The target, 2-iminobutanoate/2-iminopropanoate deaminase: MKVFSRVTSNERLFMKKEAIYPDTGNKSSAPLSPGIKAGGFIFVSGQVPVDPKTGEIVEGGIEQQTLQTIENISEILEAAGSSLDKVVKCTVFLTDISEFSRMNEVYSSFFCNVPPARSTIEVSKLAIDIKVEIEAVALVD

The starting design, a 72-residue minibinder: MLAVELVREGDDRYYVIRQYIGDDDRLELIAEYRIKSSNLSAEERKAARREIAAIVEMHRELMERERRARRR

The target site is mostly helical. It offers nonpolar surface at Val58, Leu67, Val106 and Phe110, an accessible backbone at Ser109, and many acidic residues, including Asp51, Glu59, Glu71, Glu75, Glu78 and Glu105. The binder meets it with two strands and a helix.

All structures here, and every gain, loss or lack of change in binding, are computed rather than measured. Each variant is made from and compared with the baseline, the best design so far. Edits are always to the binder.

## Variant 1

On the binder's helix, Arg49 forms a salt bridge with target Asp51, hydrogen-bonds to Gln68 and lies against Val58 and Leu67. Binder Val56 touches target Glu105 and Val106. What does Arg49Tyr/Val56Tyr do?

Prediction: The variant is expected to bind about as well as the baseline and is set aside. Tyr49 loses the salt bridge, keeps the other contacts and adds target Gln64, while Tyr56 gains a hydrogen bond to target Ser109. Gains and losses may cancel.

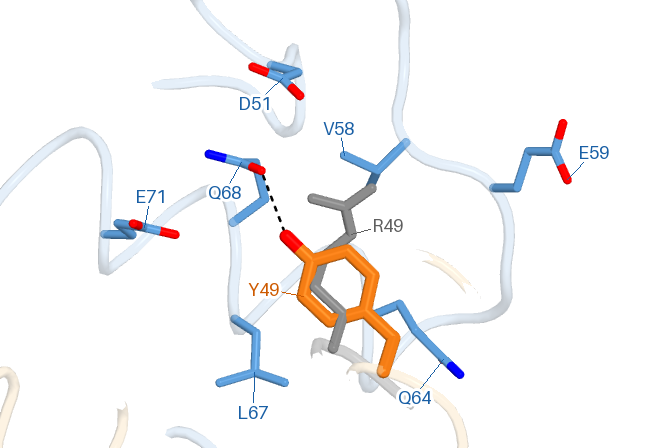
Arg49Tyr is shown near target Asp51, Val58, Leu67 and Gln68, with the old side chain gray, the new one orange and target residues blue. The close-ups each come from a single predicted structure, whose polar contacts are dashed; a bond that most other predictions lack is treated as absent in the text.

## Variant 2

Arg13, on the binder's second strand, pairs with target Glu75 and Glu78, and Lys46, on its helix, with target Glu59. How does Arg13Lys/Lys46Arg compare?

Prediction: A comparable binder is expected, so the baseline stays. Lys13 keeps both salt bridges, while Arg46 touches target Glu59 without forming one. Either positive side chain seems to serve at position 13.

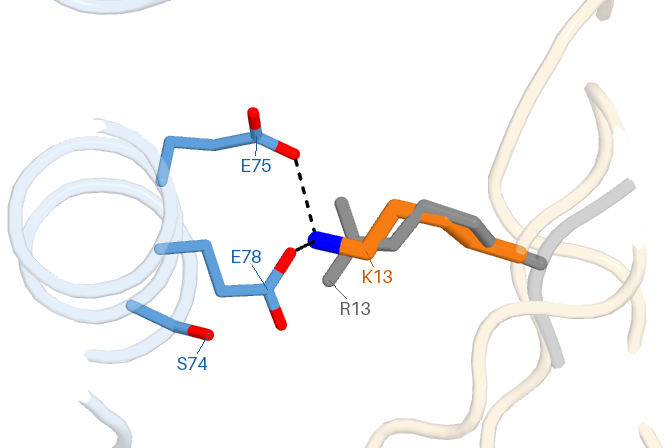
Arg13Lys is shown with target Ser74, Glu75 and Glu78.

## Variant 3

What about Arg13His/Ala42Gln, which replaces that same partner of target Glu75 and Glu78, along with a helix alanine that grazes target Thr54?

Prediction: This is expected to be a weaker binder, and it cannot be placed reliably on the target. Histidine is short and mostly uncharged, so it may pair poorly with the glutamates, though Gln42 could also contribute.

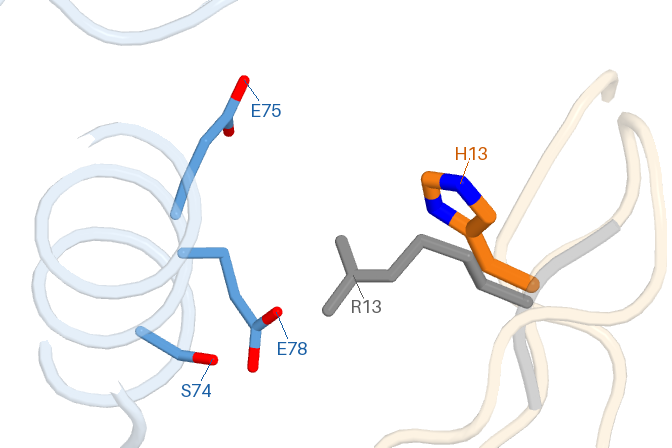
Arg13His appears beside target Ser74, Glu75 and Glu78.

## Variant 4

Ala3, on the binder's first strand, only brushes target Ser109 and Cys112, and Arg50, on its helix, hardly reaches target Gln64. What follows from Ala3Val/Arg50Glu?

Prediction: A stronger binder is expected, and both edits enter the baseline. Val3 rests against target Cys112, while Glu50 stays at the margin. The added nonpolar contact is a plausible cause, but neither edit is tested alone.

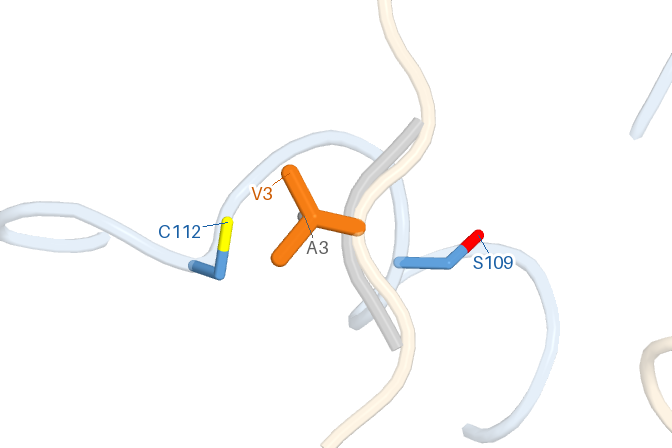
Ala3Val is shown with target Ser109 and Cys112.

## Variant 5

Arg8, on the binder's first strand, forms a salt bridge with target Glu78, while binder Glu50 skims target Gln64. How does Arg8Met/Glu50Leu fare?

Prediction: The variant is expected to be a weaker binder, with no dependable bound structure. Methionine cannot supply the charge that pairs with target Glu78, and Leu50 may leave a nonpolar group exposed to water.

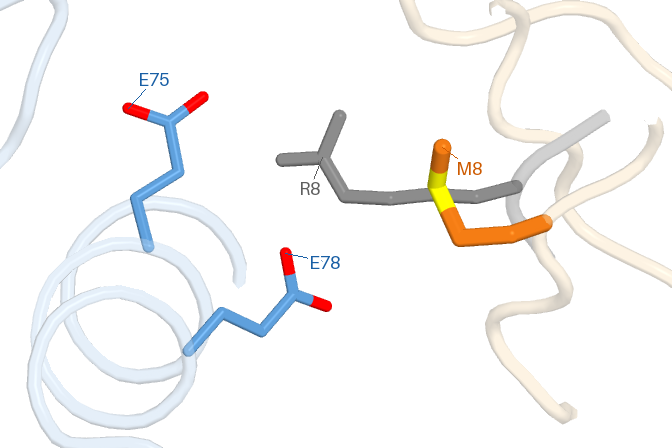
Arg8Met appears near target Glu75 and Glu78.

## Variant 6

Val4, on the binder's first strand, makes a backbone-to-backbone hydrogen bond with target Ser109 and sits against Ser109 and Phe110. His59, on the binder's helix, has no lasting target contact. What does Val4Ile/His59Asn bring?

Prediction: This is expected to be a far stronger binder, and it becomes the baseline. Ile4 keeps valine's contacts, and Asn59 just reaches target Glu105. Binder Ala53 now meets target Gln64, and binder Leu2 trades packing for a backbone hydrogen bond to target Ser109. Isoleucine may fill the space beside target Phe110 better, though the two edits cannot be separated.

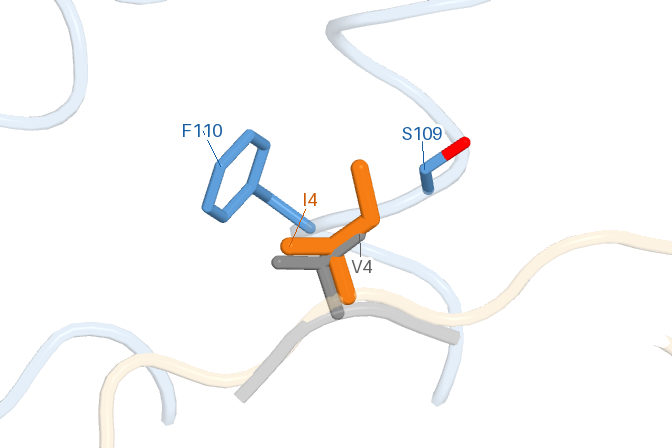
Val4Ile is shown with target Ser109 and Phe110.

## Variant 7

Binder Ile4 lies against target Ser109 and Phe110. Arg45, on the binder's helix, pairs with target Asp51 but also touches the like-charged Lys53. Where does Ile4Ser/Arg45Ala lead?

Prediction: A weaker binder is expected. Ser4 keeps the position's contacts and adds a hydrogen bond to target Ser109, but Ala45 loses the salt bridge and binder Leu2 loses its backbone bond. The new bond probably cannot repay these losses and the smaller nonpolar surface.

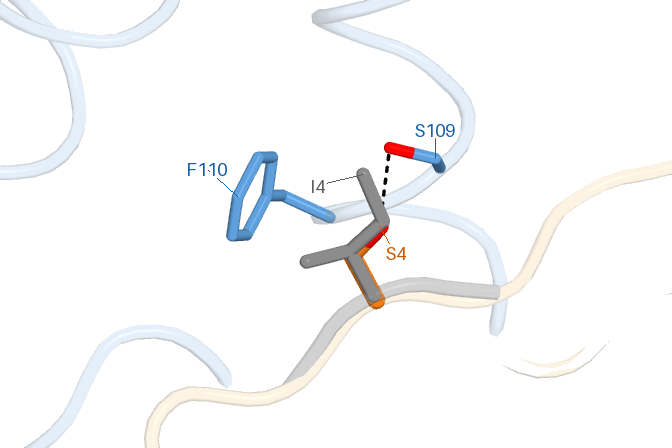
Ile4Ser appears beside target Ser109 and Phe110.

## Variant 8

Along the binder's first strand, Val3 touches target Cys112 and Leu6 touches target Phe110. What happens with Val3Asn/Leu6His?

Prediction: The result is expected to be a much weaker binder. Asn3 still meets target Cys112, while His6 leaves Phe110 and hydrogen-bonds to target Glu71. Binder Leu2, Arg13 and Ala53 also lose contacts. This stretch of strand seems to prefer nonpolar side chains.

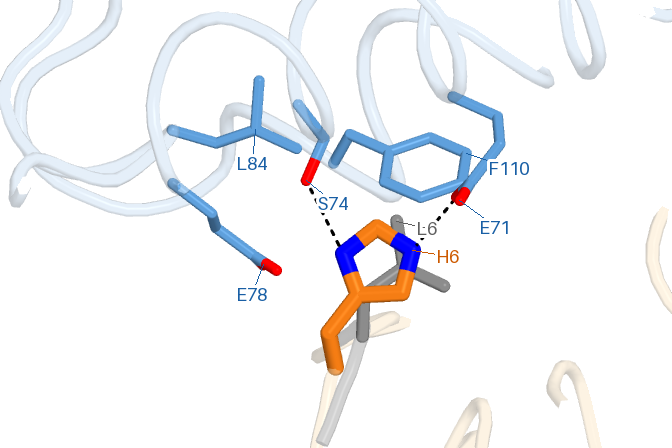
Leu6His is shown among target Glu71, Ser74, Glu78, Leu84 and Phe110.

## Variant 9

With binder Ile4 against target Ser109 and Phe110, and binder Arg8 paired with target Glu78, what is the effect of Ile4Leu/Arg8Glu?

Prediction: A far weaker binder is expected, and its placement is uncertain. Glu8 would put a negative charge beside target Glu78, making repulsion a likely cause, although leucine's different branching may also matter.

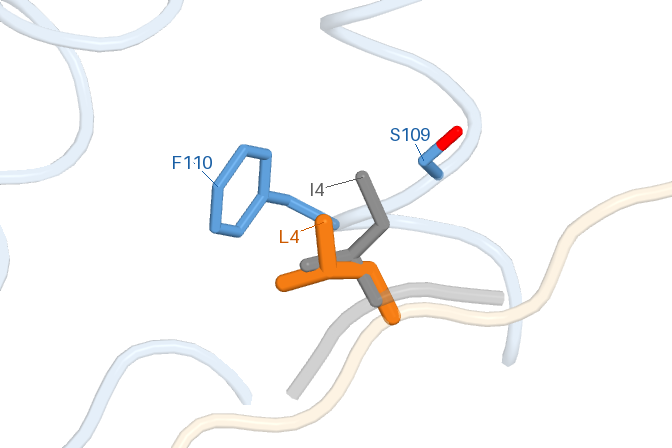
Ile4Leu appears with target Ser109 and Phe110.

## Variant 10

Binder Arg45 and Arg49 both form salt bridges with target Asp51, and Arg49 also reaches target Val58, Leu67 and Gln68. What comes of Arg45Asp/Arg49Tyr?

Prediction: This variant is expected to be a much weaker binder, and no reliable complex emerges. Tyr49 is tolerated in variant 1, alongside Arg45 and Tyr56. Here target Asp51 would lose both partners and face another acid, which probably repels it.

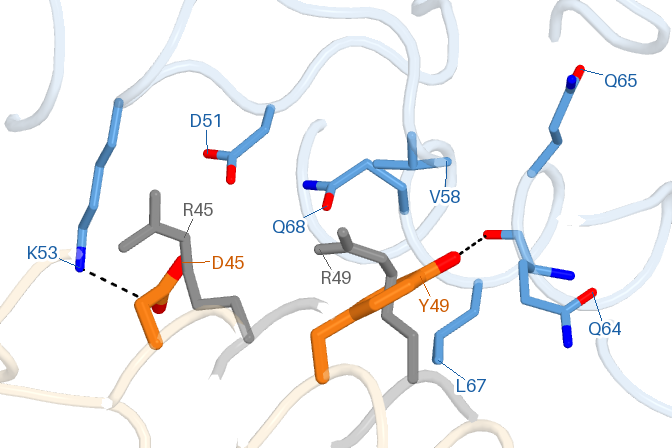
Arg45Asp/Arg49Tyr is shown near target Asp51, Lys53, Val58, Leu67 and Gln68.

## Variant 11

Binder Ile4 contacts target Ser109 and Phe110, while binder Arg13 pairs with target Glu75 and Glu78 and hydrogen-bonds to Ser74. How does Ile4Met/Arg13Lys do?

Prediction: It is expected to be a stronger binder, and both edits are carried forward. Met4 preserves the backbone bond and packing, and Lys13 keeps the salt bridges without the bond to target Ser74. Since Arg13Lys is part of a neutral pair in variant 2, flexible methionine may be the source, but the contacts show no clear reason for the gain.

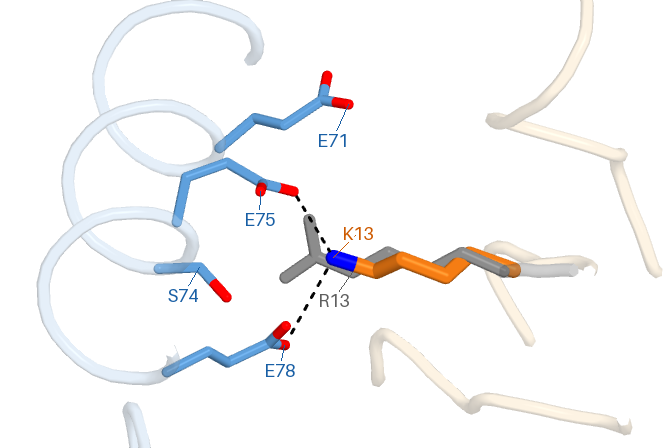
Arg13Lys appears among target Glu71, Ser74, Glu75 and Glu78.

## Variant 12

Binder Arg49 spans target Asp51, Val58, Gln64, Leu67 and Gln68. One helical turn away, binder Ala53 rests on target Gln64. What does Arg49Gly/Ala53Ser do?

Prediction: The design is expected to be a far weaker binder. Both new residues only graze target Gln64, and binder Val56 loses touch with target Val106. Losing arginine's charge and long side chain probably costs much, and glycine may also loosen the helix.

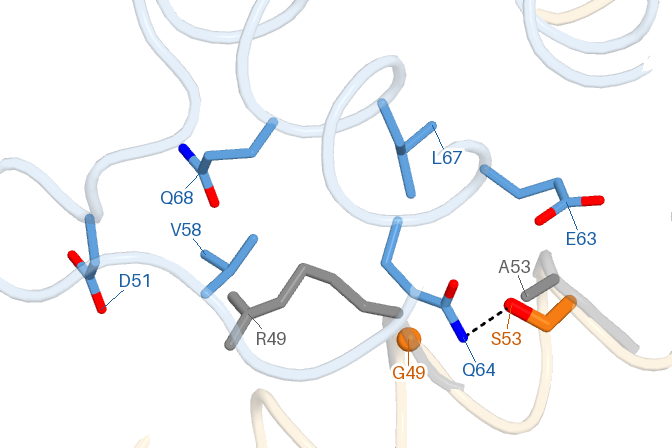
Arg49Gly/Ala53Ser is shown with target Asp51, Val58, Gln64, Leu67 and Gln68.

## Variant 13

Binder Arg8 pairs with target Glu78, and binder Arg49 with target Asp51 while lying across Val58, Gln64 and Leu67. What should we expect from Arg8Glu/Arg49Val?

Prediction: A much weaker binder is expected, with no trustworthy bound arrangement. Valine is nonpolar but lacks arginine's reach and charge, and Glu8 would face an acid, so two separate parts of the interface probably suffer.

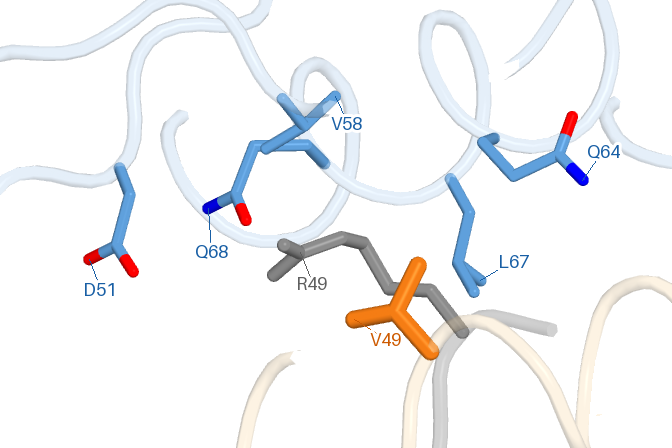
Arg49Val appears near target Asp51, Val58, Gln64, Leu67 and Gln68.

## Variant 14

On the binder's helix, Arg45 pairs with target Asp51 and touches Lys53, while its neighbor Lys46 pairs with target Glu59. How does Arg45Trp/Lys46Tyr compare?

Prediction: This is expected to be a far weaker binder, and how it would sit is unresolved. Aromatic rings cannot replace the salt bridges to these acidic loop residues, and their bulk may be hard to fit.

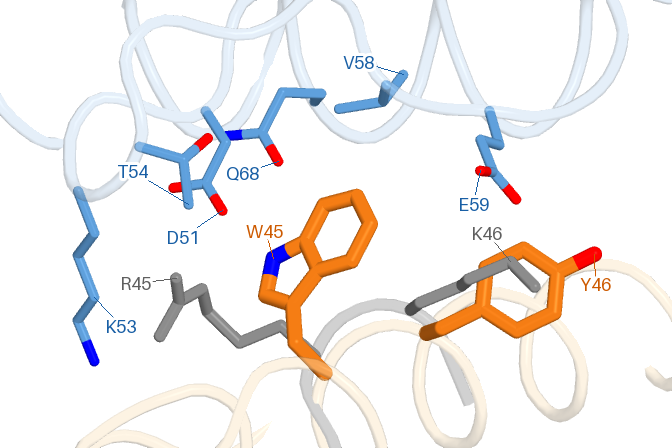
Arg45Trp/Lys46Tyr is shown beside target Asp51, Lys53 and Glu59.

## Variant 15

Binder Met4 covers target Ser109 and Phe110, and Ile52, on the binder's helix, leans on target Leu67. What results from Met4His/Ile52Gly?

Prediction: The variant is expected to be a much weaker binder and has no well-defined position on the target. Both edits likely reduce nonpolar packing, and glycine may destabilize the helix.

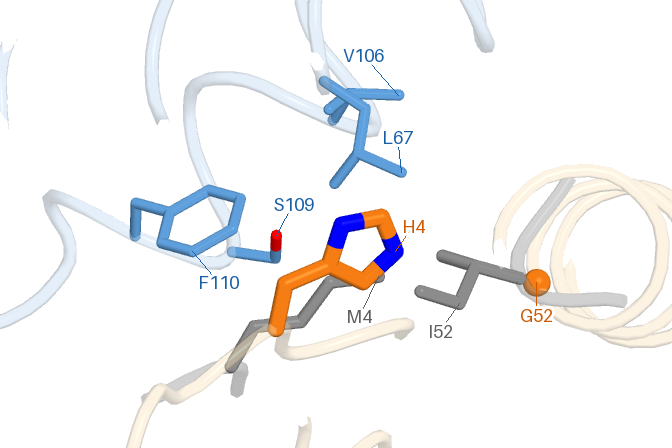
Met4His/Ile52Gly is laid onto the baseline's pose, with target Leu67, Val106, Ser109 and Phe110.

## Variant 16

Ser37, in a binder loop, brushes target Glu71, and Ala69, late in the binder's helix, has no consistent target contact. What about Ser37Ala/Ala69Arg?

Prediction: Binding is expected to be about the same, and neither edit is kept. Ala37 remains marginal and Arg69 finds no steady partner, suggesting that positive charge adds little unless it reaches an acid.

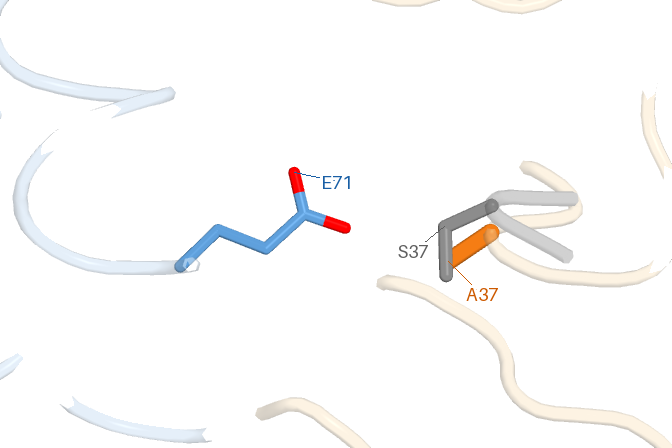
Ser37Ala appears with target Glu71.

## Variant 17

Leu2, on the binder's first strand, now only skims target Ser109, as binder Glu50 does target Gln64. How does Leu2Tyr/Glu50Lys fare?

Prediction: A weaker binder is expected. Tyr2 settles against target Glu105 and Ser109, and Lys50 has no steady partner. Target Glu59 switches its salt bridge from binder Lys46 to Arg49, which lets go of target Leu67 and Gln68. That rearrangement may outweigh the added packing along the strand.

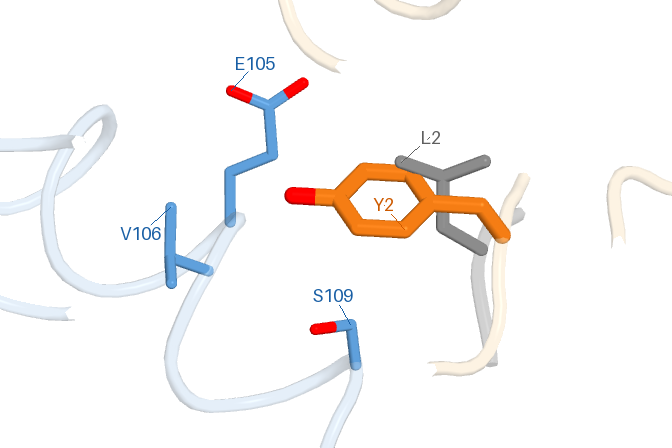
Leu2Tyr is shown with target Glu105, Val106 and Ser109.

## The overall best design

Variant 11 ranks highest and is expected to be a far stronger binder than the start, from which it differs by Ala3Val/Val4Met/Arg13Lys/Arg50Glu/His59Asn. Its interface is predicted with confidence.

Its sequence: MLVMELVREGDDKYYVIRQYIGDDDRLELIAEYRIKSSNLSAEERKAAREEIAAIVEMNRELMERERRARRR

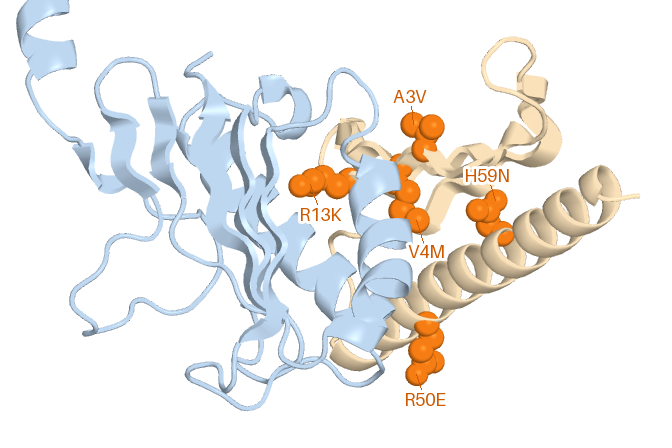
The whole final complex is shown with the target pale blue, the binder pale orange and side chains that differ from the start as orange spheres.

## What this target wants

The predictions favor a nonpolar center. Binder position 4 bonds through its backbone to target Ser109 and lies against Phe110, with methionine or isoleucine in the best designs. Around it, binder Val3 meets target Cys112, Ile52 meets target Leu67, and Val56 meets target Val106. Binder Tyr15, never varied, touches target Leu67 and Phe110 and hydrogen-bonds to Glu71.

They also favor long, positive side chains facing the target's acids: binder Arg8 and Lys13 or Arg13 toward target Glu75 and Glu78, binder Arg45 and Arg49 toward target Asp51, and binder Lys46 toward target Glu59. Position 49 also appears to need enough length to cover target Val58 and Leu67.

The predictions disfavor acids at binder positions 8 and 45, aromatic rings at 45 and 46 together, polar replacements at 3, 4 and 6, short side chains at 49 and glycine at 52. Because the edits come in pairs, each of these single-position preferences remains an inference.